# An antibody Fv against a DUF4286 protein, change by change

A lysine sits near the end of a helix, with both chains of an antibody reaching toward it. It belongs to our target, a DUF4286 domain-containing protein from Bacteroidales. Nothing here is measured: the structures are computed, and each shift in binding is predicted from the modelled interface.

Our target: MIIFNTTYHADNARKDEFIGWLKESYIPTVLEHGLLQEPQLTRIFADNEEEGTSLSLQFKSPDTQALERWHEECGEALLAEMQKRFGDQVLGFSTLLEVIDL

Our starting Fv: VH: QVQLVQSGAEVKKPGASVKVSCKASGYTLKDGSINWVRQAPGQGLEWMGEIFIINNIIYYDEKFQGRVTMTRDTSISTAYMELSRLRSDDTAVYYCAREIYSSNEYSNYWGQGTTVTVSS VL: DIQMTQSPSFLSASVGDRVTITCRASQSISNWLAWYQQKPEKAPKRLIYKASTLQSGVPSRFSGSGSGTEFTLTISSLQPEDFATYYCQQDNKYPLTFGQGTKLEIK

Numbering is sequential along each chain. Binder residues carry VH or VL; the rest are the target's.

That lysine, Lys84, forms a salt bridge with VH Glu50 and hydrogen bonds with VH Tyr101 and the backbone of VL Tyr94. Around it, CDR-H2 covers Thr29, Glu81 and Arg85, CDR-H3 reaches Glu76, and VL meets Gln83. Each design modifies the best so far, which we call the template.

## 1. VH Gly32Asp, Asn55Thr and Ser102Asn

VH Gly32 in CDR-H1 grazes Ala77. VH Asn55 in CDR-H2 rests on Thr29 and hydrogen-bonds to Glu81, while VH Ser102 in CDR-H3 bonds to Glu76 through its backbone. As a result of these changes, predicted affinity falls sharply. No reliable pose emerges, so contacts cannot tell us why.

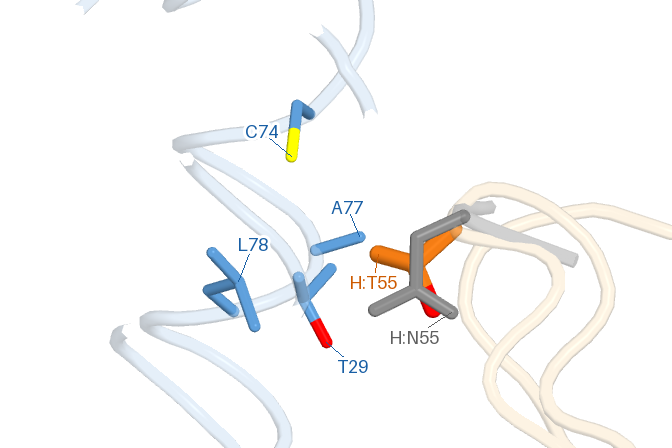
VH Asn55Thr with Thr29, Ala77 and Leu78; in close-ups, the old side chain is gray, the new one orange and target residues blue. Here and below, any dashes link polar atoms that lie close in one sampled model; the discussion ignores those that don't recur across predictions.

## 2. VH Phe52Trp and VL Lys93Asn

VH Phe52 in CDR-H2 lies against Ala77 and Glu81; VL Lys93 in CDR-L3 just reaches Lys84. There is reason to expect that this pair makes binding much stronger, and it becomes the template.

The larger ring also covers Ala80 and Lys84, and VL Asn93 brushes Lys84, Phe86 and Gly87. VH Ser102 and Ser103 gain hydrogen bonds to Glu72, the latter leaving Glu76. Broader packing may help, as may removing a positive charge near Lys84.

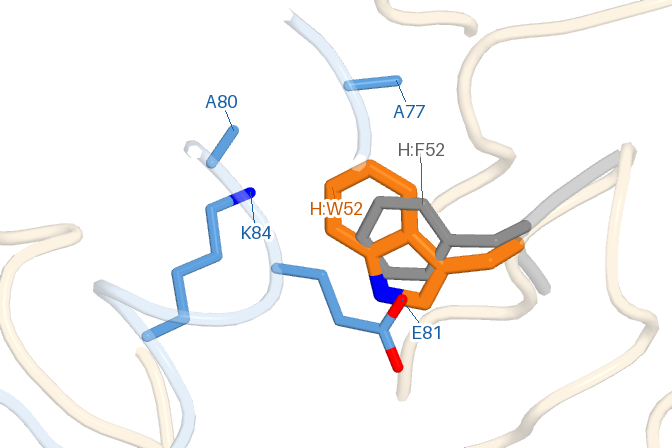
VH Phe52Trp with Ala77, Ala80, Glu81 and Lys84.

## 3. VL Trp32Leu and Asn92Thr

Both original residues hold Gln83, VL Trp32 by packing from CDR-L1 and VL Asn92 by hydrogen bonding from CDR-L3. The prediction is that replacing them probably impairs binding severely, so we keep the template.

The pose shifts. VL Leu32 lands on Gly87, VL Thr92 bonds to the Arg85 backbone, VH Trp52 leaves both alanines, and VH Asn55 trades its bond to Glu81 for one to Thr29. Holding Gln83 may help align the Fv.

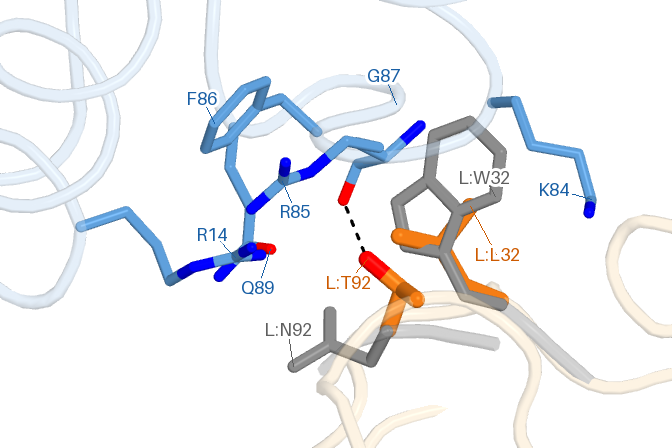
VL Trp32Leu and Asn92Thr with Lys84, Arg85, Phe86 and Gly87.

## 4. VH Trp52Phe and Asn55Ser, VL Tyr94Phe

VH Trp52 spans the helix from Ala77 to Lys84, and VH Asn55 links Thr29 and Glu81. VL Tyr94 in CDR-L3 lies against Lys84 and Arg85. If these changes are engineered in, the target is predicted to find a looser partner. The template stays.

VL Phe94 preserves the tyrosine's contacts, but VH Phe52 covers only Ala80 and Glu81. VH Ser55 keeps Glu81 while losing Thr29, and VH Tyr106 leaves Glu76. Thinner packing is a plausible cause.

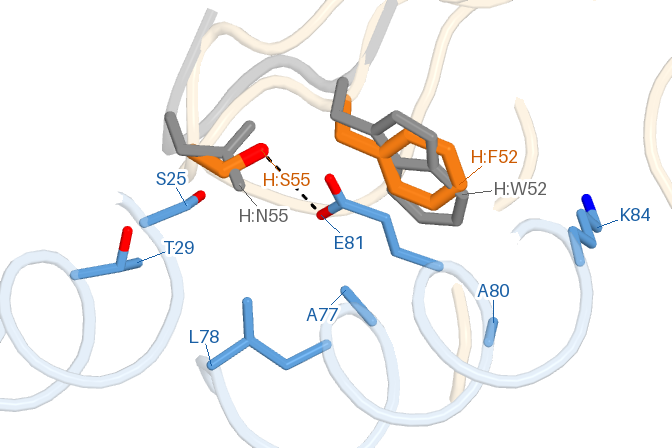
VH Trp52Phe and Asn55Ser with Thr29, Ala80 and Glu81.

## 5. VH Trp52Phe and VL Tyr94Phe

Now the same two rings beside Lys84 change, with VH Asn55 left alone. As a result, predicted affinity holds, and the template stays.

VH Phe52 rests only on Glu81, while VL Phe94 keeps the packing and backbone bond. This points to VH Asn55Ser as the liability in design 4, and warns against crediting tryptophan alone for design 2.

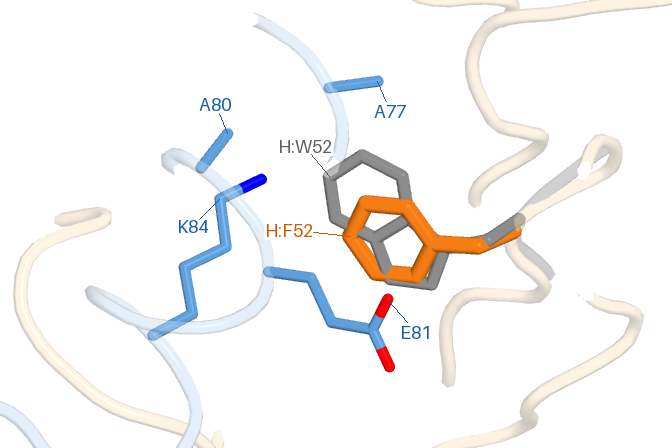
VH Trp52Phe with Ala77, Ala80, Glu81 and Lys84.

## 6. VH Trp52Tyr and VL Tyr94Val

Of those rings flanking Lys84, one becomes a phenol and the other a short, branched side chain. There is reason to expect much weaker binding, so neither change is kept.

The pose is too uncertain to read. Valine may cover Lys84 and Arg85 poorly, or the new hydroxyl may fit badly against the helix.

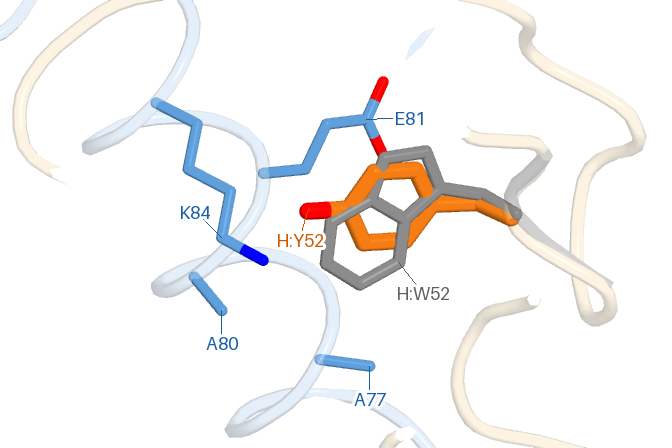
VH Trp52Tyr with Ala77, Ala80, Glu81 and Lys84.

## 7. VH Glu50Asp and Ser102Gly, VL Trp32Val

VH Glu50 in CDR-H2 pairs with Lys84, VH Ser102 bonds to Glu72, and VL Trp32 leans on Gln83. Shortening all three probably makes no real difference to modelled binding. We keep the template.

VH Asp50 has no lasting contact, VH Gly102 skims Glu72 and Glu76, and VL Val32 hardly reaches Gln83. The contacts don't explain this tolerance, though aspartate does preserve the negative charge.

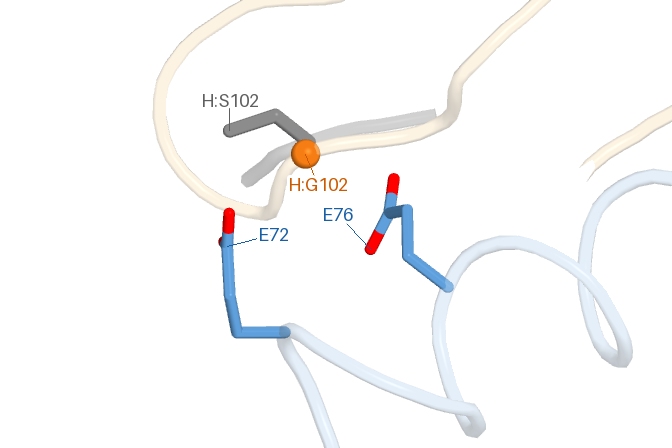
VH Ser102Gly with Glu72 and Glu76.

## 8. VH Trp52Asn and Tyr101Lys

Both rings cover Ala77 and Ala80; VH Tyr101 in CDR-H3 also meets Glu76 and bonds to Lys84. With these changes built in, we expect the target to find a far looser partner, and the template stands.

No dependable pose remains. Lost aromatic surface and added positive charge near Lys84 are both possible reasons.

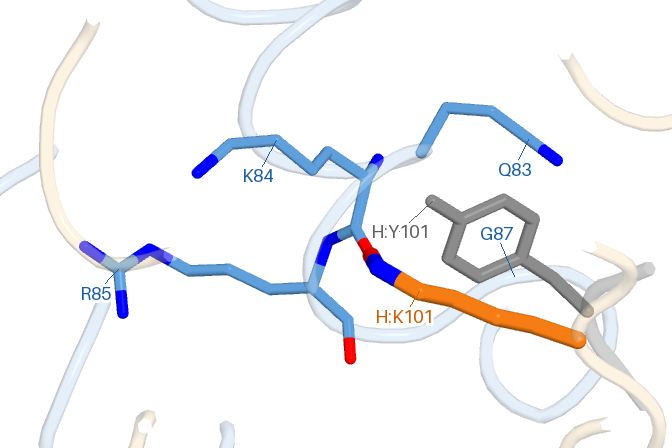
VH Tyr101Lys with Gln83, Lys84 and Arg85.

## 9. VH Ile57His and VL Asn93Tyr

VH Ile57 in CDR-H2 only grazes Ser25 and Glu81, as VL Asn93 does Lys84, Phe86 and Gly87. As a result of the changes, computed affinity stays about level, and neither is carried forward.

Yet VH His57 hydrogen-bonds to Ser25 and Glu81, and VL Tyr93 bonds to Arg14 and Gln89 while covering Arg85 through Gly87. Perhaps these bonds merely repay the cost of displacing water.

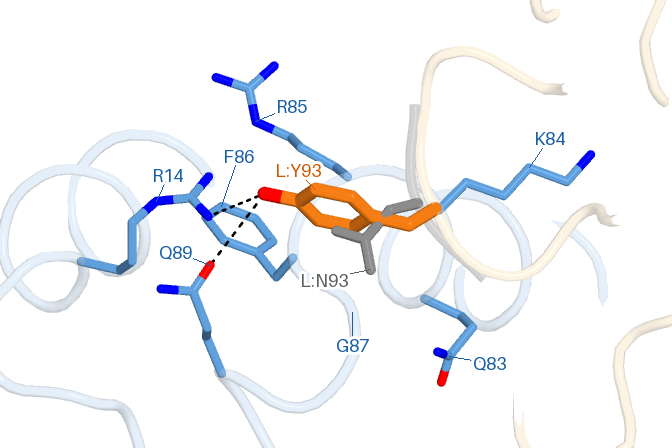
VL Asn93Tyr with Arg14, Arg85, Phe86, Gly87 and Gln89.

## 10. VH Tyr101Phe and VL Asn92His

VH Tyr101 hydrogen-bonds to Lys84, and VL Asn92 to neighboring Gln83. There is reason to expect that these changes weaken binding greatly. The template remains.

We have no trustworthy pose. Phenylalanine lacks the hydroxyl and histidine is bulkier than asparagine, so either could disturb this polar patch.

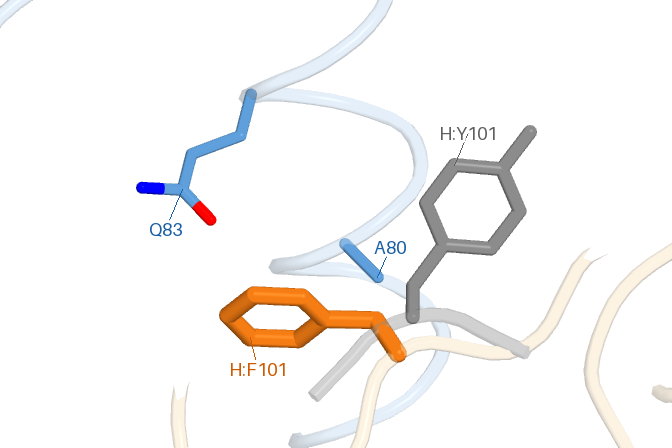
VH Tyr101Phe with Ala80 and Gln83.

## 11. VH Asp31Thr and VL Asn93Leu

VH Asp31 in CDR-H1 scarcely meets Glu73, and VL Asn93 sits lightly by Phe86. By our predictions, this pair probably improves binding, and it becomes the template.

VH Thr31 hydrogen-bonds to the Glu73 backbone, and VL Leu93 settles against Phe86. Removing an acid beside an acid and adding hydrophobic contact could both contribute.

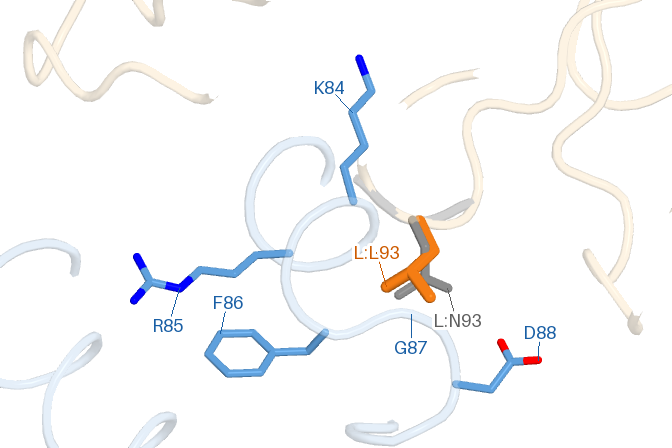
VL Asn93Leu with Lys84, Phe86 and Gly87.

## 12. VH Asn55Arg and Tyr59Leu

Here VH Asn55 bonds to Ser25 and Glu81 and rests on Thr29. VH Tyr59, also in CDR-H2, both packs and hydrogen-bonds with Glu81 and Arg85. If we make these changes, the predicted partner is far looser, so the template stays.

The Fv finds no convincing placement. Arginine may be too long here, and leucine cannot replace the tyrosine's hydrogen bonds.

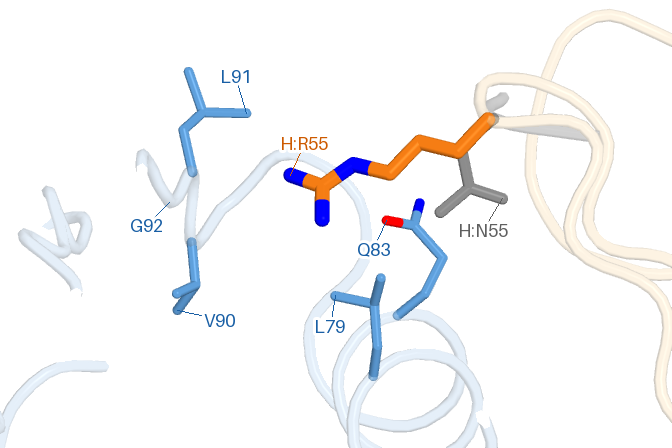
VH Asn55Arg with Leu79, Gln83 and Val90.

## 13. VH Ile57Gln and Tyr101Arg, VL Asp91Glu

VH Ile57 skims Ser25 and Glu81. VH Tyr101 covers Glu76, Ala77 and Ala80 and bonds to Lys84, while VL Asp91 in CDR-L3 grazes Gln83 and Lys84. As a result of these changes, predicted affinity increases, and all three enter the template.

VH Gln57 lies against Glu81. VH Arg101 rests on Ala80 and bonds to Gln83, which the VL Glu91 backbone also engages. VH Ser102 and Ser103 give up bonds to Glu72, and the latter regains Glu76. The arginine brings positive charge close to Lys84, but a new salt bridge from VH Glu99 to that lysine may compensate.

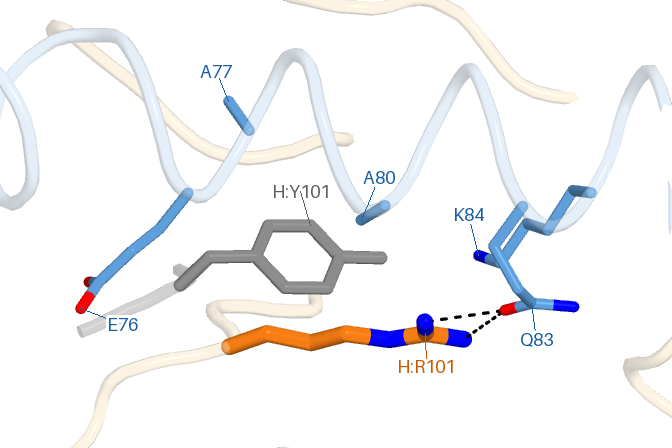
VH Tyr101Arg with Ala80, Gln83 and Lys84.

## 14. VH Asn55Val and Arg101Gln

VH Asn55 hydrogen-bonds to Glu81, and VH Arg101 to Gln83. There is reason to expect that replacing them makes binding much weaker. We retain the template.

VH Val55 touches Thr29 and Leu78 without bonding to Glu81, VH Gln101 only brushes Ala80 and Lys84, and VH Ile54 leaves Thr29. The hydrophobic contact seems a poor substitute for the lost bonds.

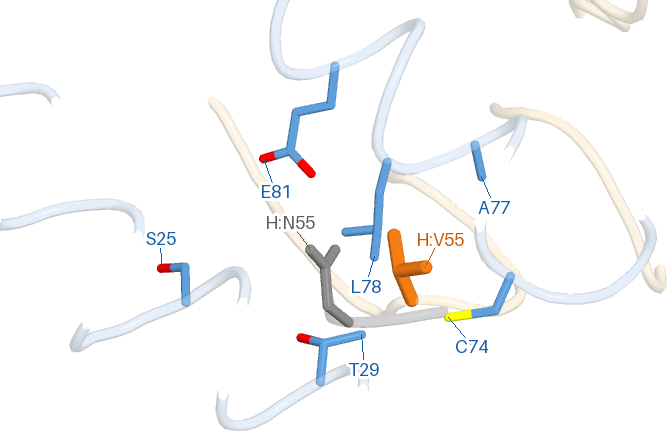
VH Asn55Val with Thr29, Leu78 and Glu81.

## 15. VH Glu50Gln and VL Tyr94Phe

VH Glu50 holds the charge of Lys84, and VL Tyr94 its backbone. These changes probably impair modelled binding severely, and we keep neither.

There is no credible pose to inspect. However, an earlier template tolerates VL Phe94 in design 5 and VH Asp50 in design 7, so suspicion falls on losing the negative charge.

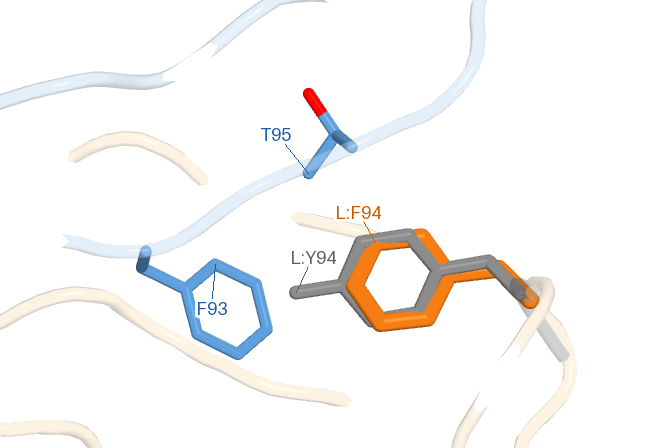
VL Tyr94Phe with the target's Phe93 and Thr95.

## 16. VH Thr31Asn and Trp52Tyr, VL Trp32Lys

VH Thr31 bonds to the Glu73 backbone, VH Trp52 spans Ala77 to Lys84, and VL Trp32 covers Gln83. With these changes, the target is expected to find a much looser partner. The template stands.

VH Asn31 loses the bond, VH Tyr52 bonds to Lys84 but leaves the alanines, and VL Lys32 still meets Gln83. The VH Glu99 salt bridge and the VH Arg101 bond to Gln83 disappear, suggesting a disturbed polar network.

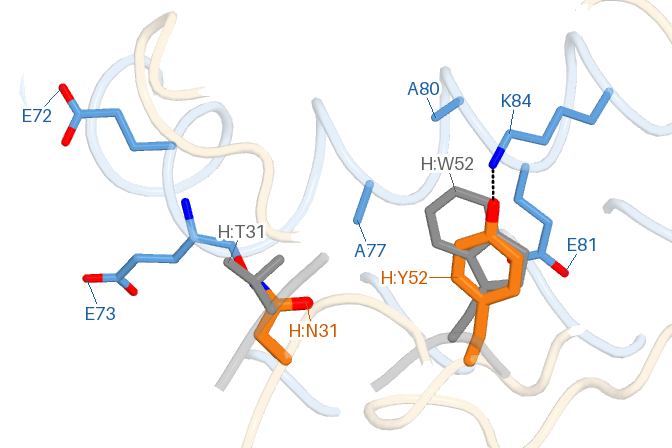
VH Thr31Asn and Trp52Tyr with Glu73, Glu81 and Lys84.

## 17. VH Trp52Met and Arg101Leu, VL Trp32Thr

VH Trp52 and Arg101 share Ala80, while that arginine and VL Trp32 share Gln83. As a result of the changes, predicted affinity drops steeply, leaving the template in place.

VH Met52 reaches only Ala77 and Glu81, VH Leu101 moves to Glu76, and VL Thr32 makes no stable contact. VH Glu99 releases Lys84, and VL Glu91 releases Gln83. Losing hold of the helix end is a likely explanation.

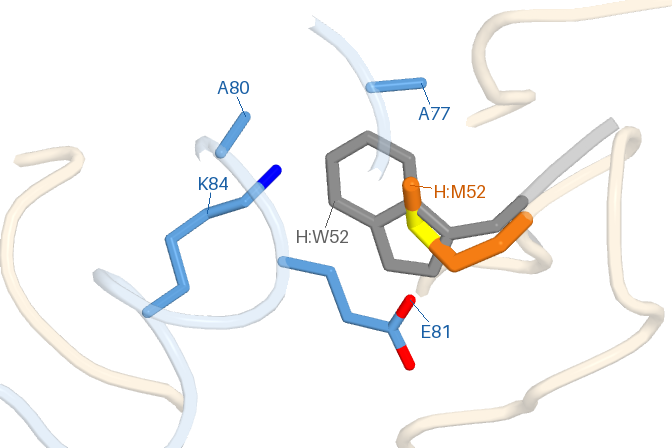
VH Trp52Met with Ala77, Ala80, Glu81 and Lys84.

## What this target wants

The best overall is design 13, predicted to bind far better than the start. It carries VH Asp31Thr, Phe52Trp, Ile57Gln and Tyr101Arg, with VL Asp91Glu and Lys93Leu.

Its sequence: VH: QVQLVQSGAEVKKPGASVKVSCKASGYTLKTGSINWVRQAPGQGLEWMGEIWIINNQIYYDEKFQGRVTMTRDTSISTAYMELSRLRSDDTAVYYCAREIRSSNEYSNYWGQGTTVTVSS VL: DIQMTQSPSFLSASVGDRVTITCRASQSISNWLAWYQQKPEKAPKRLIYKASTLQSGVPSRFSGSGSGTEFTLTISSLQPEDFATYYCQQENLYPLTFGQGTKLEIK

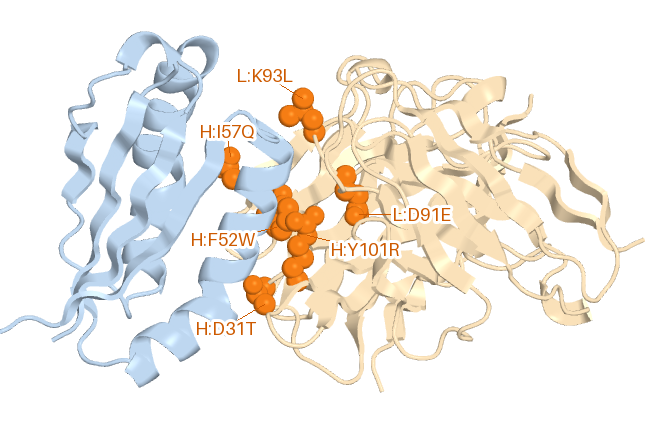
The whole final complex, with the target pale blue, the binder pale orange and side chains that differ from the start as orange spheres.

The predictions favor a binder that surrounds the helix from Ala77 to Arg85. For Lys84, that means acids at VH 50 and 99, tryptophan or phenylalanine at VH 52, and an aromatic ring at VL 94. For Glu81, it means hydrogen bonds from VH Asn55 and Tyr59. They also favor arginine or tyrosine at VH 101, able to bond to Gln83 or Lys84, with VL Glu91 and Asn92 holding Gln83. At the edges, they lean toward a small polar VH Thr31 and a hydrophobic VL Leu93.

They argue against neutralizing VH 50, replacing VH Asn55, or stripping away the bonds to Gln83, and they do not reward extra contacts automatically. Because the changes come in groups, each single-position preference remains an inference.